Designing a minibinder for the sensor kinase pdtaS

The target is the putative sensor histidine kinase pdtaS from Methanosarcina, possibly a single domain of it.

Target sequence: MLEAFRESQNRVTSMAIIHEELYKGNEIDTLDFAAYLKKLTSDLLNSYSVQKDNIKLILNLEKTYLGMDTAIPLGIIVNELVSNSLKHAFPDGAKGEIFITLGKVDSFNQDAGISGMEQCINEKRLPFRLVVADNGKGIPEGIDLKNIESLGLQLVDILVDQIDGCVELKRYKGTEFTILFGDSGK

Starting binder: MSEEEVVEKYARKLGIDEVSDPFTYAYLRSYVKAAVRLGNKEFLREIIREFAEQRGVEIDFDDI

Structure prediction before any mutation:
């Protein structure tokens, strides 16, 4: 349980370095998050050299500038979710895809993929959508669910709550996390 | 101890200064706050160990 978390933690200093390198000198608190995700996920895939040959990153990233209070928890979330897919979704050298989508809700069909979060969304202003998905084996439904409440999933829940966002998990033919969020600019 | 006090304690032990290294500090803060909210001391220990290893710092984990 902690082993999967420890492996994703190996990137903590690298995330901060990527963040700093993408800062362009105008605002210390503002990050081009699309560029950040592109670099972070590429570095993650490259660190798993066997998976690099078999797993394709599919990125659909709208340019989005976020403050640190939003960008950092989201970066940690993406690091955890992509690392989990690379380690577990494609056993025995299986081929597959990891999908990451970022943009405003209007850029995606607003009714698609958010119907399960209506209670969380209530009165929140959540103009942005981040999707992290894989088409791998998914989280088994017939297995002891205690392991699905692992530190990685609990960490995602806490970090989404930290940014006052909403998250939904779908398990059909892989794993798909949809996160709706706003940005305070800090 | 508050979440922020825990962050400041370990930032100091790790030599991470918020003014001179704001990005590393912010990532540490986010992870530490999550660990405190989970109430998971092993998770907090692993976070601090990872930061310490990458910075070449020795940390006494007796008070985590």
């Amino acid at each position: 349980m902690l082993e999967a978390f420890r492996e994703s933690q190996n990137r903590v200093t690298s995330m901060a370095i990527i963040h700093e390198e993408l800062y362009k000198g105008n605002e210390i608190d503002t990050l081009d998050f699309a560029a950040y995700l592109k670099k972070l996920t590429s570095d993650l895939l490259n660190s798993y050299s066997v998976q690099k040959d078999n797993i394709k990153l599919i990125l659909n990233l709208e340019k989005t500038y976020l403050g640190m209070d939003t960008a950092i928890p989201l970066g940690i979330i993406v690091n955890e979710l992509v690392s989990n897919s690379l380690k577990h979704a494609f056993p025995d050298g299986a081929k597959g895809e990891i999908f990451i989508t970022l943009g405003k809700v209007d850029s995606f069909n607003q009714d698609a993929g958010i119907s399960g979060m209506e209670q969380c969304i209530n009165e929140k202003r959540l103009p942005f959508r981040l999707v992290v998905a894989d088409n791998g084996k998914g989280i088994p439904e017939g297995i002891d669910l205690k392991n699905i409440e692992s530190l990685g999933l609990q960490l995602v829940d806490i970090l989404v709550d930290q940014i006052d966002g909403c998250v939904e998990l779908k398990r059909y033919k892989g794993t798909e996390f949809t996160i709706l969020f706003g940005d305070s600019g800090k | 101890m508050s979440e922020e006090e825990v962050v400041e304690k370990y930032a100091r032990k790790l030599g991470i200064d918020e003014v001179s290294d704001p990005f590393t500090y912010a990532y540490l803060r986010s992870y530490v706050k999550a660990a405190v909210r989970l109430g998971n001391k092993e998770f907090l220990r692993e976070i601090i160990r990872e930061f310490a290893e990458q910075r070449g710092v020795e940390i006494d984990f007796d008070d985590i």

Every structure and outcome here is a model's prediction, and experiments might tell a different story.

1. Problem: What happens when the binder's Tyr31 goes to Ser and Asn40 to Val? Tyr31 rests against the target's Val12, Met15 and Ile76, while Asn40, in a loop, grazes its Leu151. Solution: The result is a poorer predicted binder, so the starting design stays. Ser31 only brushes Ile76, and Val40 makes no lasting contact. Removing a large ring from a hydrophobic patch is the likely cost, though either swap could contribute.

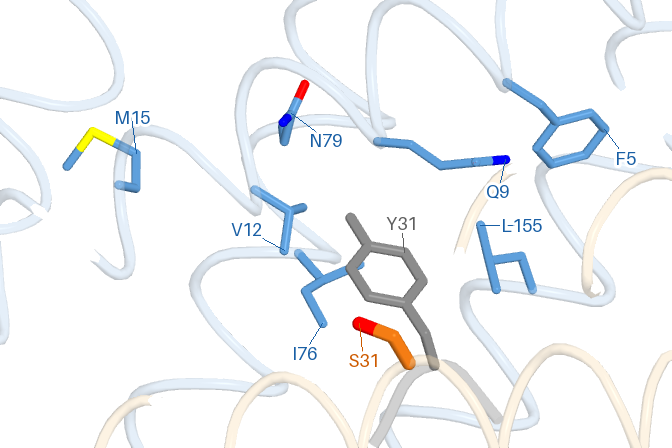
Tyr31 to Ser near the target's Val12, Met15 and Ile76, with the old side chain gray, the new one orange and target residues blue. Here and below, any dashes link polar atoms that lie close in one sampled model; the text goes by what most predictions agree on, which may be fewer bonds.

2. Problem: Does Tyr25 to Trp make a difference? Tyr25 is on the binder's second helix and has no steady contact with the target. Solution: Predicted binding is about the same, and the swap is dropped. Trp25 doesn't engage the target either, so the larger ring presumably has nothing to cover.

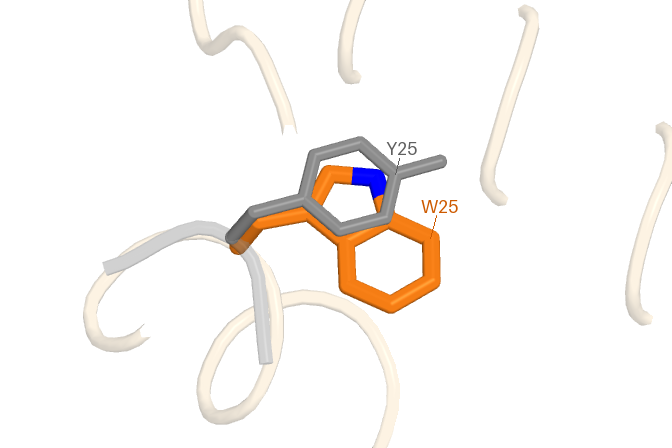
Tyr25 to Trp, with no target residue close enough to draw.

3. Problem: How about Tyr31 to Phe with Arg37 to Ile? Tyr31 covers the target's Val12, Met15 and Ile76, and Arg37 leans on its Ile158. Solution: This design is level with the start as a predicted binder and is set aside. Phe31 meets the target's Arg11 and Ile76, and Ile37 keeps the Ile158 contact. Alongside design 1, this suggests that the ring at 31 matters more than its hydroxyl.

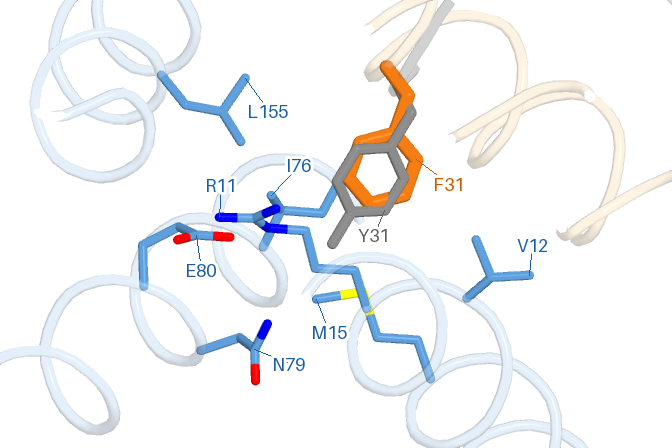
Tyr31 to Phe beside the target's Arg11, Val12, Met15 and Ile76.

4. Problem: What comes of Glu18 to Arg and Phe23 to Glu? Glu18 is in a binder loop with no regular partner. Phe23, on the second helix, touches the target's His19, Glu20, Tyr23, Ile28 and Met68. Solution: The pair gives a better predicted binder and becomes the best design so far. The binder shifts, and Glu23 hydrogen-bonds to the target's His19 while lying against its Ile18 and Leu22. Arg18 has no steady contact. The binder's Asp21 also leaves the target's Glu20, which may ease charge repulsion, but neither swap can be credited alone.

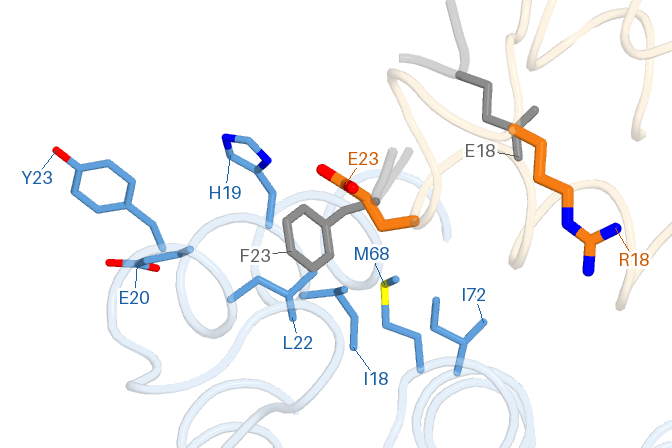
Phe23 to Glu and Glu18 to Arg, with the target's Ile18, His19, Glu20 and Leu22.

5. Problem: What if Tyr27 goes to Met and Glu46 to Phe? Tyr27 hydrogen-bonds to the target's Ser14 and Tyr36 and nestles against its Met15, Ile18, Ile72 and Ile76. Glu46, on the third helix, forms a salt bridge with the target's Arg11 but sits near its like-charged Glu7. Solution: This is a far poorer predicted binder, and design 4 stands. The model cannot place it with confidence, so there are no new contacts to read. Losing the well-embedded ring at 27 is a plausible cause, though the salt bridge goes too.

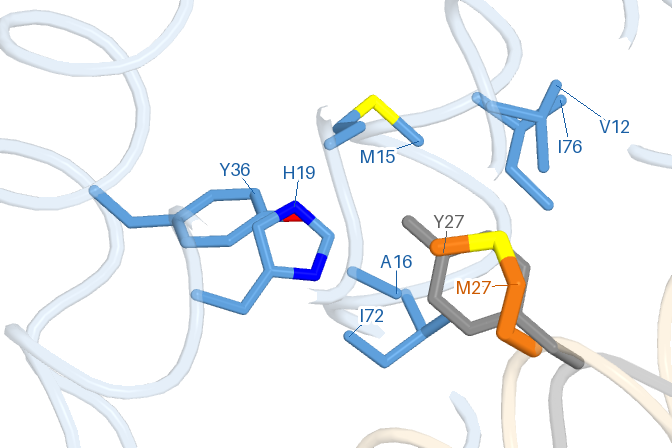
Tyr27 to Met among the target's Met15, Tyr36, Ile72 and Ile76.

6. Problem: How do Ala26 to Asp and Glu50 to Asp fare? Ala26 just reaches the target's Asp69 and Ile72. Glu50 hydrogen-bonds to the target's Ser8 and pairs with its Arg11. Solution: They make a much poorer predicted binder and are discarded. Asp50 keeps both interactions, whereas Asp26 puts a negative charge beside the target's Asp69. That repulsion is the likelier culprit.

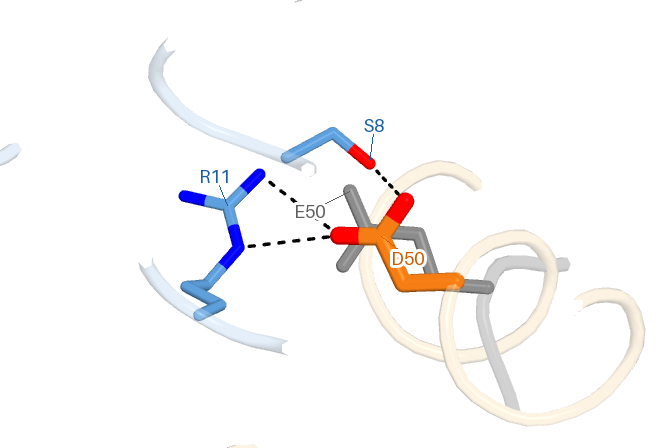
Glu50 to Asp next to the target's Ser8 and Arg11.

7. Problem: What about Glu23 to Arg with Ala26 to Leu? Glu23 touches the target's Ile18 and Leu22 and bonds to its His19, while Ala26 skims its Asp69 and Ile72. Solution: The outcome is a poorer predicted binder than design 4, which stays. Arg23 forms a salt bridge with the target's Glu20 and lies on its His19 and Tyr23, and Leu26 meets its Ile72. However, the binder's Asp21 is back near Glu20, and its Tyr27 loses the target's Ser14. These changes may outweigh the new contacts.

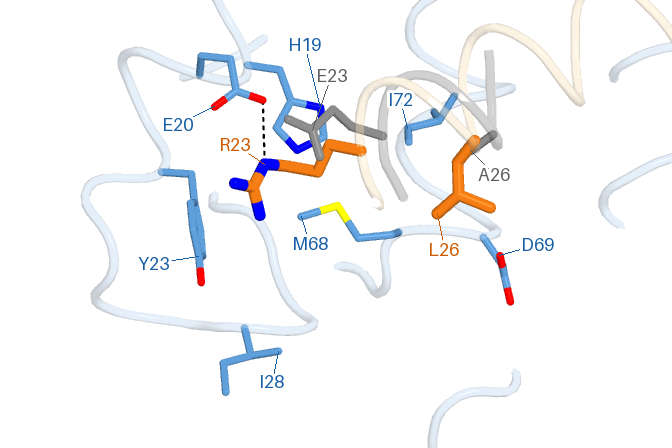
Glu23 to Arg and Ala26 to Leu, with the target's His19, Glu20, Tyr23 and Ile72.

8. Problem: What does Ala26 to Tyr do on its own? The small alanine makes only glancing contact with the target's Asp69 and Ile72. Solution: It yields a better predicted binder, now the best design so far. Tyr26 spreads across the target's Asp29, Met68, Asp69 and Ile72, although a few hydrogen bonds elsewhere disappear. Tyrosine probably suits this mixed surface because its broad ring covers hydrophobic side chains, and its uncharged, polar tip tolerates acidic neighbors.

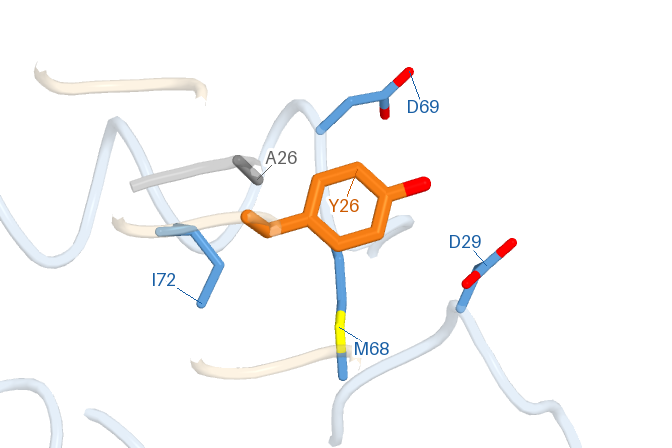
Ala26 to Tyr beside the target's Asp29, Met68, Asp69 and Ile72.

9. Problem: What follows from Tyr27 to Trp and Tyr31 to Phe? Tyr27 now contacts the target's Met15, Ile72 and Ile76 and bonds to its Tyr36. Tyr31 sits on the target's Ile76 and Leu155. Solution: Predicted binding hardly changes, so design 8 remains. The binder repositions, with Trp27 on the target's Val12, Ile72 and Ile76, and Phe31 on its Phe5 and Ile76. The bond to Tyr36 is gone, which suggests that aromatic coverage counts for more here than that hydrogen bond.

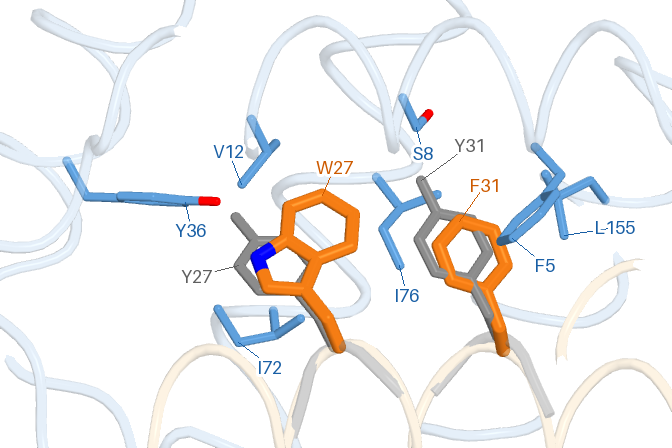
Tyr27 to Trp and Tyr31 to Phe, with the target's Phe5, Val12, Ile72 and Ile76.

10. Problem: Where do Glu23 to Met and Arg37 to Asn lead? Glu23 at this point touches only the target's Ile18. Arg37 rests on the target's Ile158 and forms a salt bridge with its Asp161. Solution: A better predicted binder emerges and takes over as the best design so far. Met23 tucks against the target's Tyr36, Met68 and Ile72, and Asn37 keeps Ile158 without the salt bridge. The binder's Val19 and Pro22 also reach the target's Ile28, and its Arg29 reaches Asp69. Flexible, nonpolar methionine plausibly fits this hydrophobic spot, though the two swaps are never tested separately.

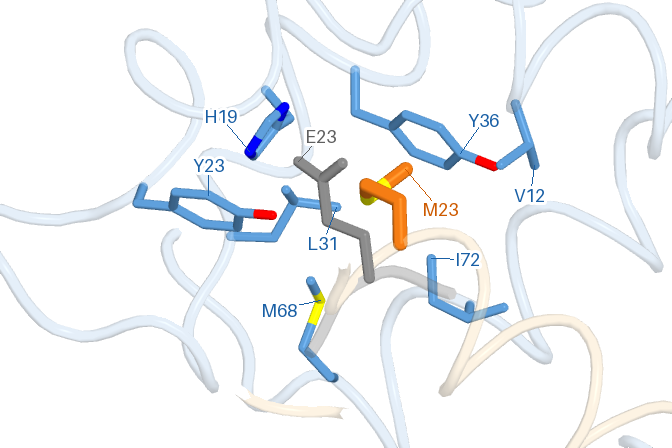
Glu23 to Met near the target's Tyr36, Met68 and Ile72.

11. Problem: Does Thr24 to Met change anything? Thr24, on the binder's second helix, has no persistent partner on the target. Solution: The design is neither a better nor a poorer predicted binder, and design 10 stays. Met24 reaches the target's Thr13, Ala16 and Ile17, while the binder's Ser30 loses the target's Pro73. The contacts don't clearly explain why the added packing brings no gain.

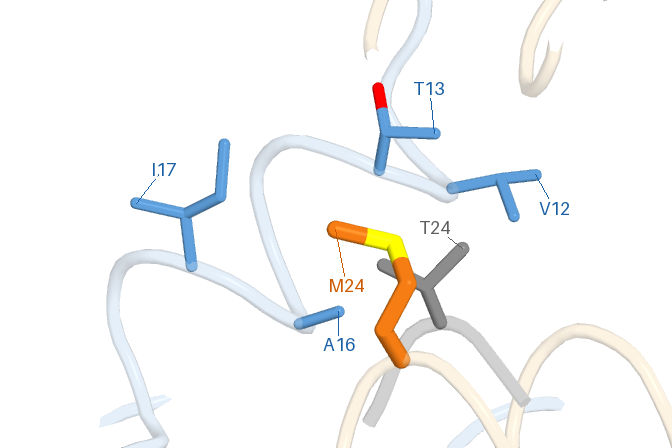
Thr24 to Met alongside the target's Thr13, Ala16 and Ile17.

12. Problem: What is the effect of Leu38 to Ala and Phe43 to Val? Leu38 presses on the target's Ile158, and Phe43, from the third helix, covers its Leu151 and Leu155. Solution: Together they give a poorer predicted binder and are not kept. Ala38 scarcely reaches Ile158, Val43 has no steady contact, and the binder's Asn37 loses Ile158 too. The shorter side chains probably leave this hydrophobic stretch of target helix underpacked.

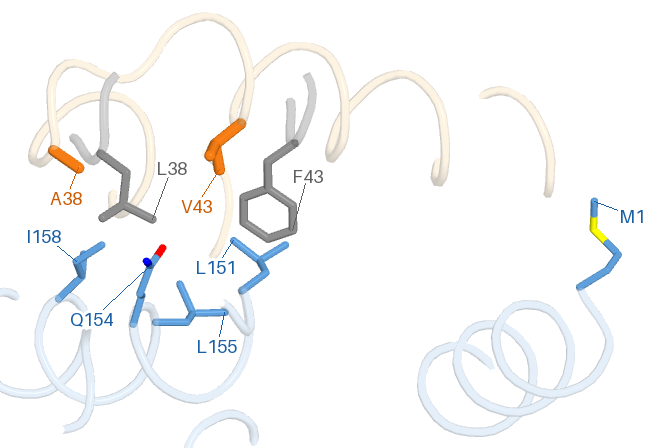
Phe43 to Val and Leu38 to Ala, with the target's Leu151, Leu155 and Ile158.

13. Problem: How does the binder respond to Ser30 to Asn and Ala34 to Thr? Ser30 sits against the target's Pro73, and Ala34 lightly touches its Leu155, Ile158, Leu159 and Gln162. Solution: It becomes a far poorer predicted binder, leaving design 10 in place. No reliable docking arrangement is found. Both small residues face the target, so larger ones may crowd the helices apart, but either swap could be responsible.

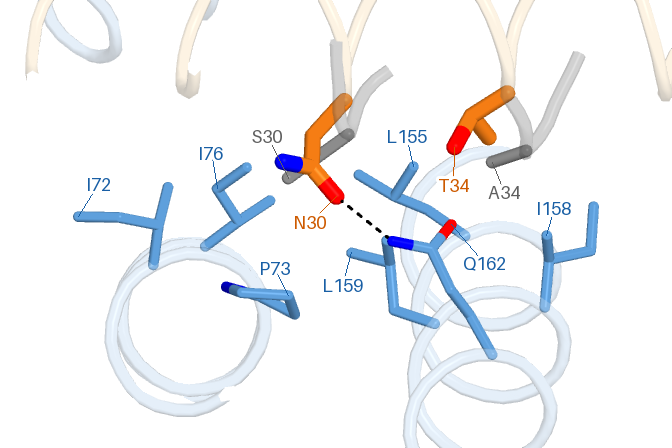
Ser30 to Asn and Ala34 to Thr, with the target's Pro73, Leu155, Ile158, Leu159 and Gln162.

14. Problem: What happens with Arg29 to Lys? The binder's Arg29 lies along the target's Asp69 and forms a salt bridge with it. Solution: The two versions are comparable predicted binders, so arginine stays. Lys29 keeps the salt bridge with less packing, which suggests that either positive side chain serves.

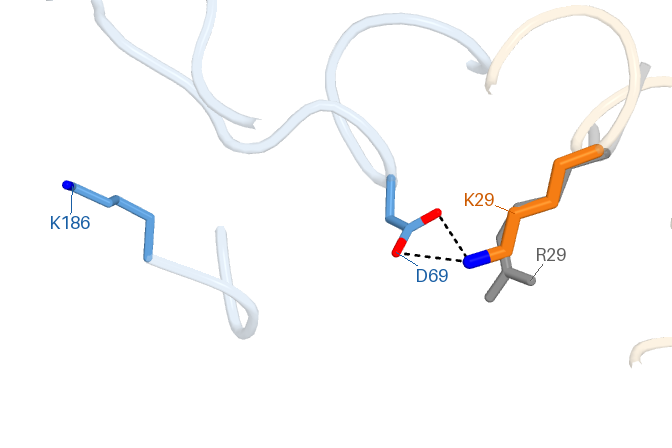
Arg29 to Lys near the target's Asp69 and Lys186.

15. Problem: And Glu46 to Gly? In the best design so far, Glu46 only grazes the target's Leu2. Solution: Predicted binding is essentially unchanged, and the swap is not carried forward. Gly46 makes no steady contact. Glycine tends to loosen helices, but there seems to be little interface to lose at this position.

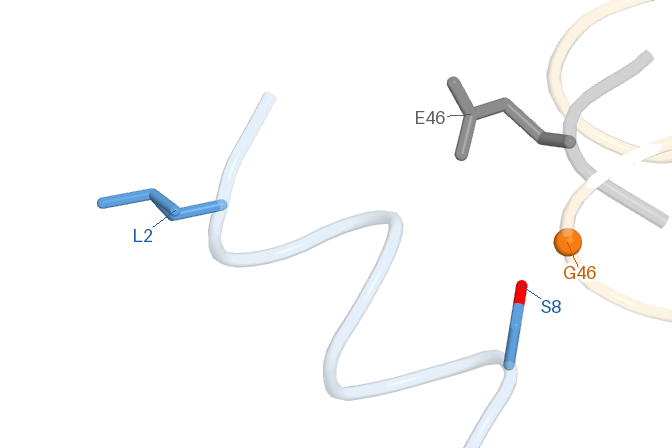
Glu46 to Gly near the target's Leu2 and Ser8.

16. Problem: What do Glu3 to Leu and Ser30 to Glu bring? Glu3, on the binder's first helix, has no regular target contact, and Ser30 rests on the target's Pro73. Solution: This is a much poorer predicted binder than design 10 and is dropped. Leu3 stays out of the interface, while Glu30 pushes against the target's Ile72, Pro73 and Ile76 and hydrogen-bonds to its Gln162. The binder moves, and its Arg18, Val19 and Pro22 lose contacts with the target's Asp29, Ile28 and Tyr23, respectively. A long, charged side chain probably fits badly in this tight, nonpolar spot.

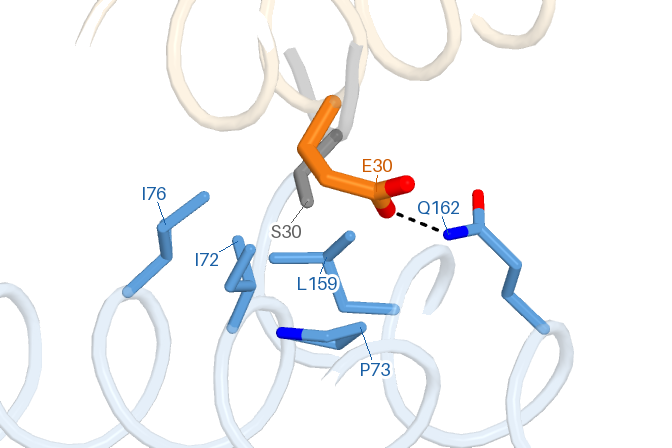
Ser30 to Glu among the target's Ile72, Pro73, Ile76 and Gln162.

The best overall is design 10, a far better predicted binder than the start, with a confidently modelled interface. Its net swaps are Glu18 to Arg, Phe23 to Met, Ala26 to Tyr and Arg37 to Asn.

Final binder: MSEEEVVEKYARKLGIDRVSDPMTYYYLRSYVKAAVNLGNKEFLREIIREFAEQRGVEIDFDDI

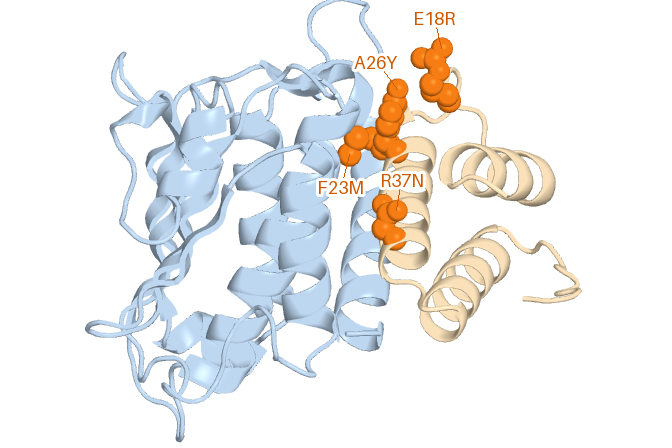
The final complex, with the target pale blue, the binder pale orange and the side chains that differ from the start as orange spheres.

For this target, the predictions favor a binder whose second helix covers the hydrophobic surface around the target's Met68, Ile72 and Ile76. That means methionine at binder position 23, tyrosine at 26 (the only gain traced to a single swap), and aromatic rings at 27 and 31. Large nonpolar residues at 38 and 43 extend the cover to the target's Leu151, Leu155 and Ile158. Positive charges at 18 and 29 pair with the target's Asp29 and Asp69.

The predictions also favor keeping binder positions 30 and 34 small, avoiding an acid at 26, and not trimming the large hydrophobic side chains, though these lessons come from paired swaps. Extra bulk at 24 or 25 brings no predicted benefit.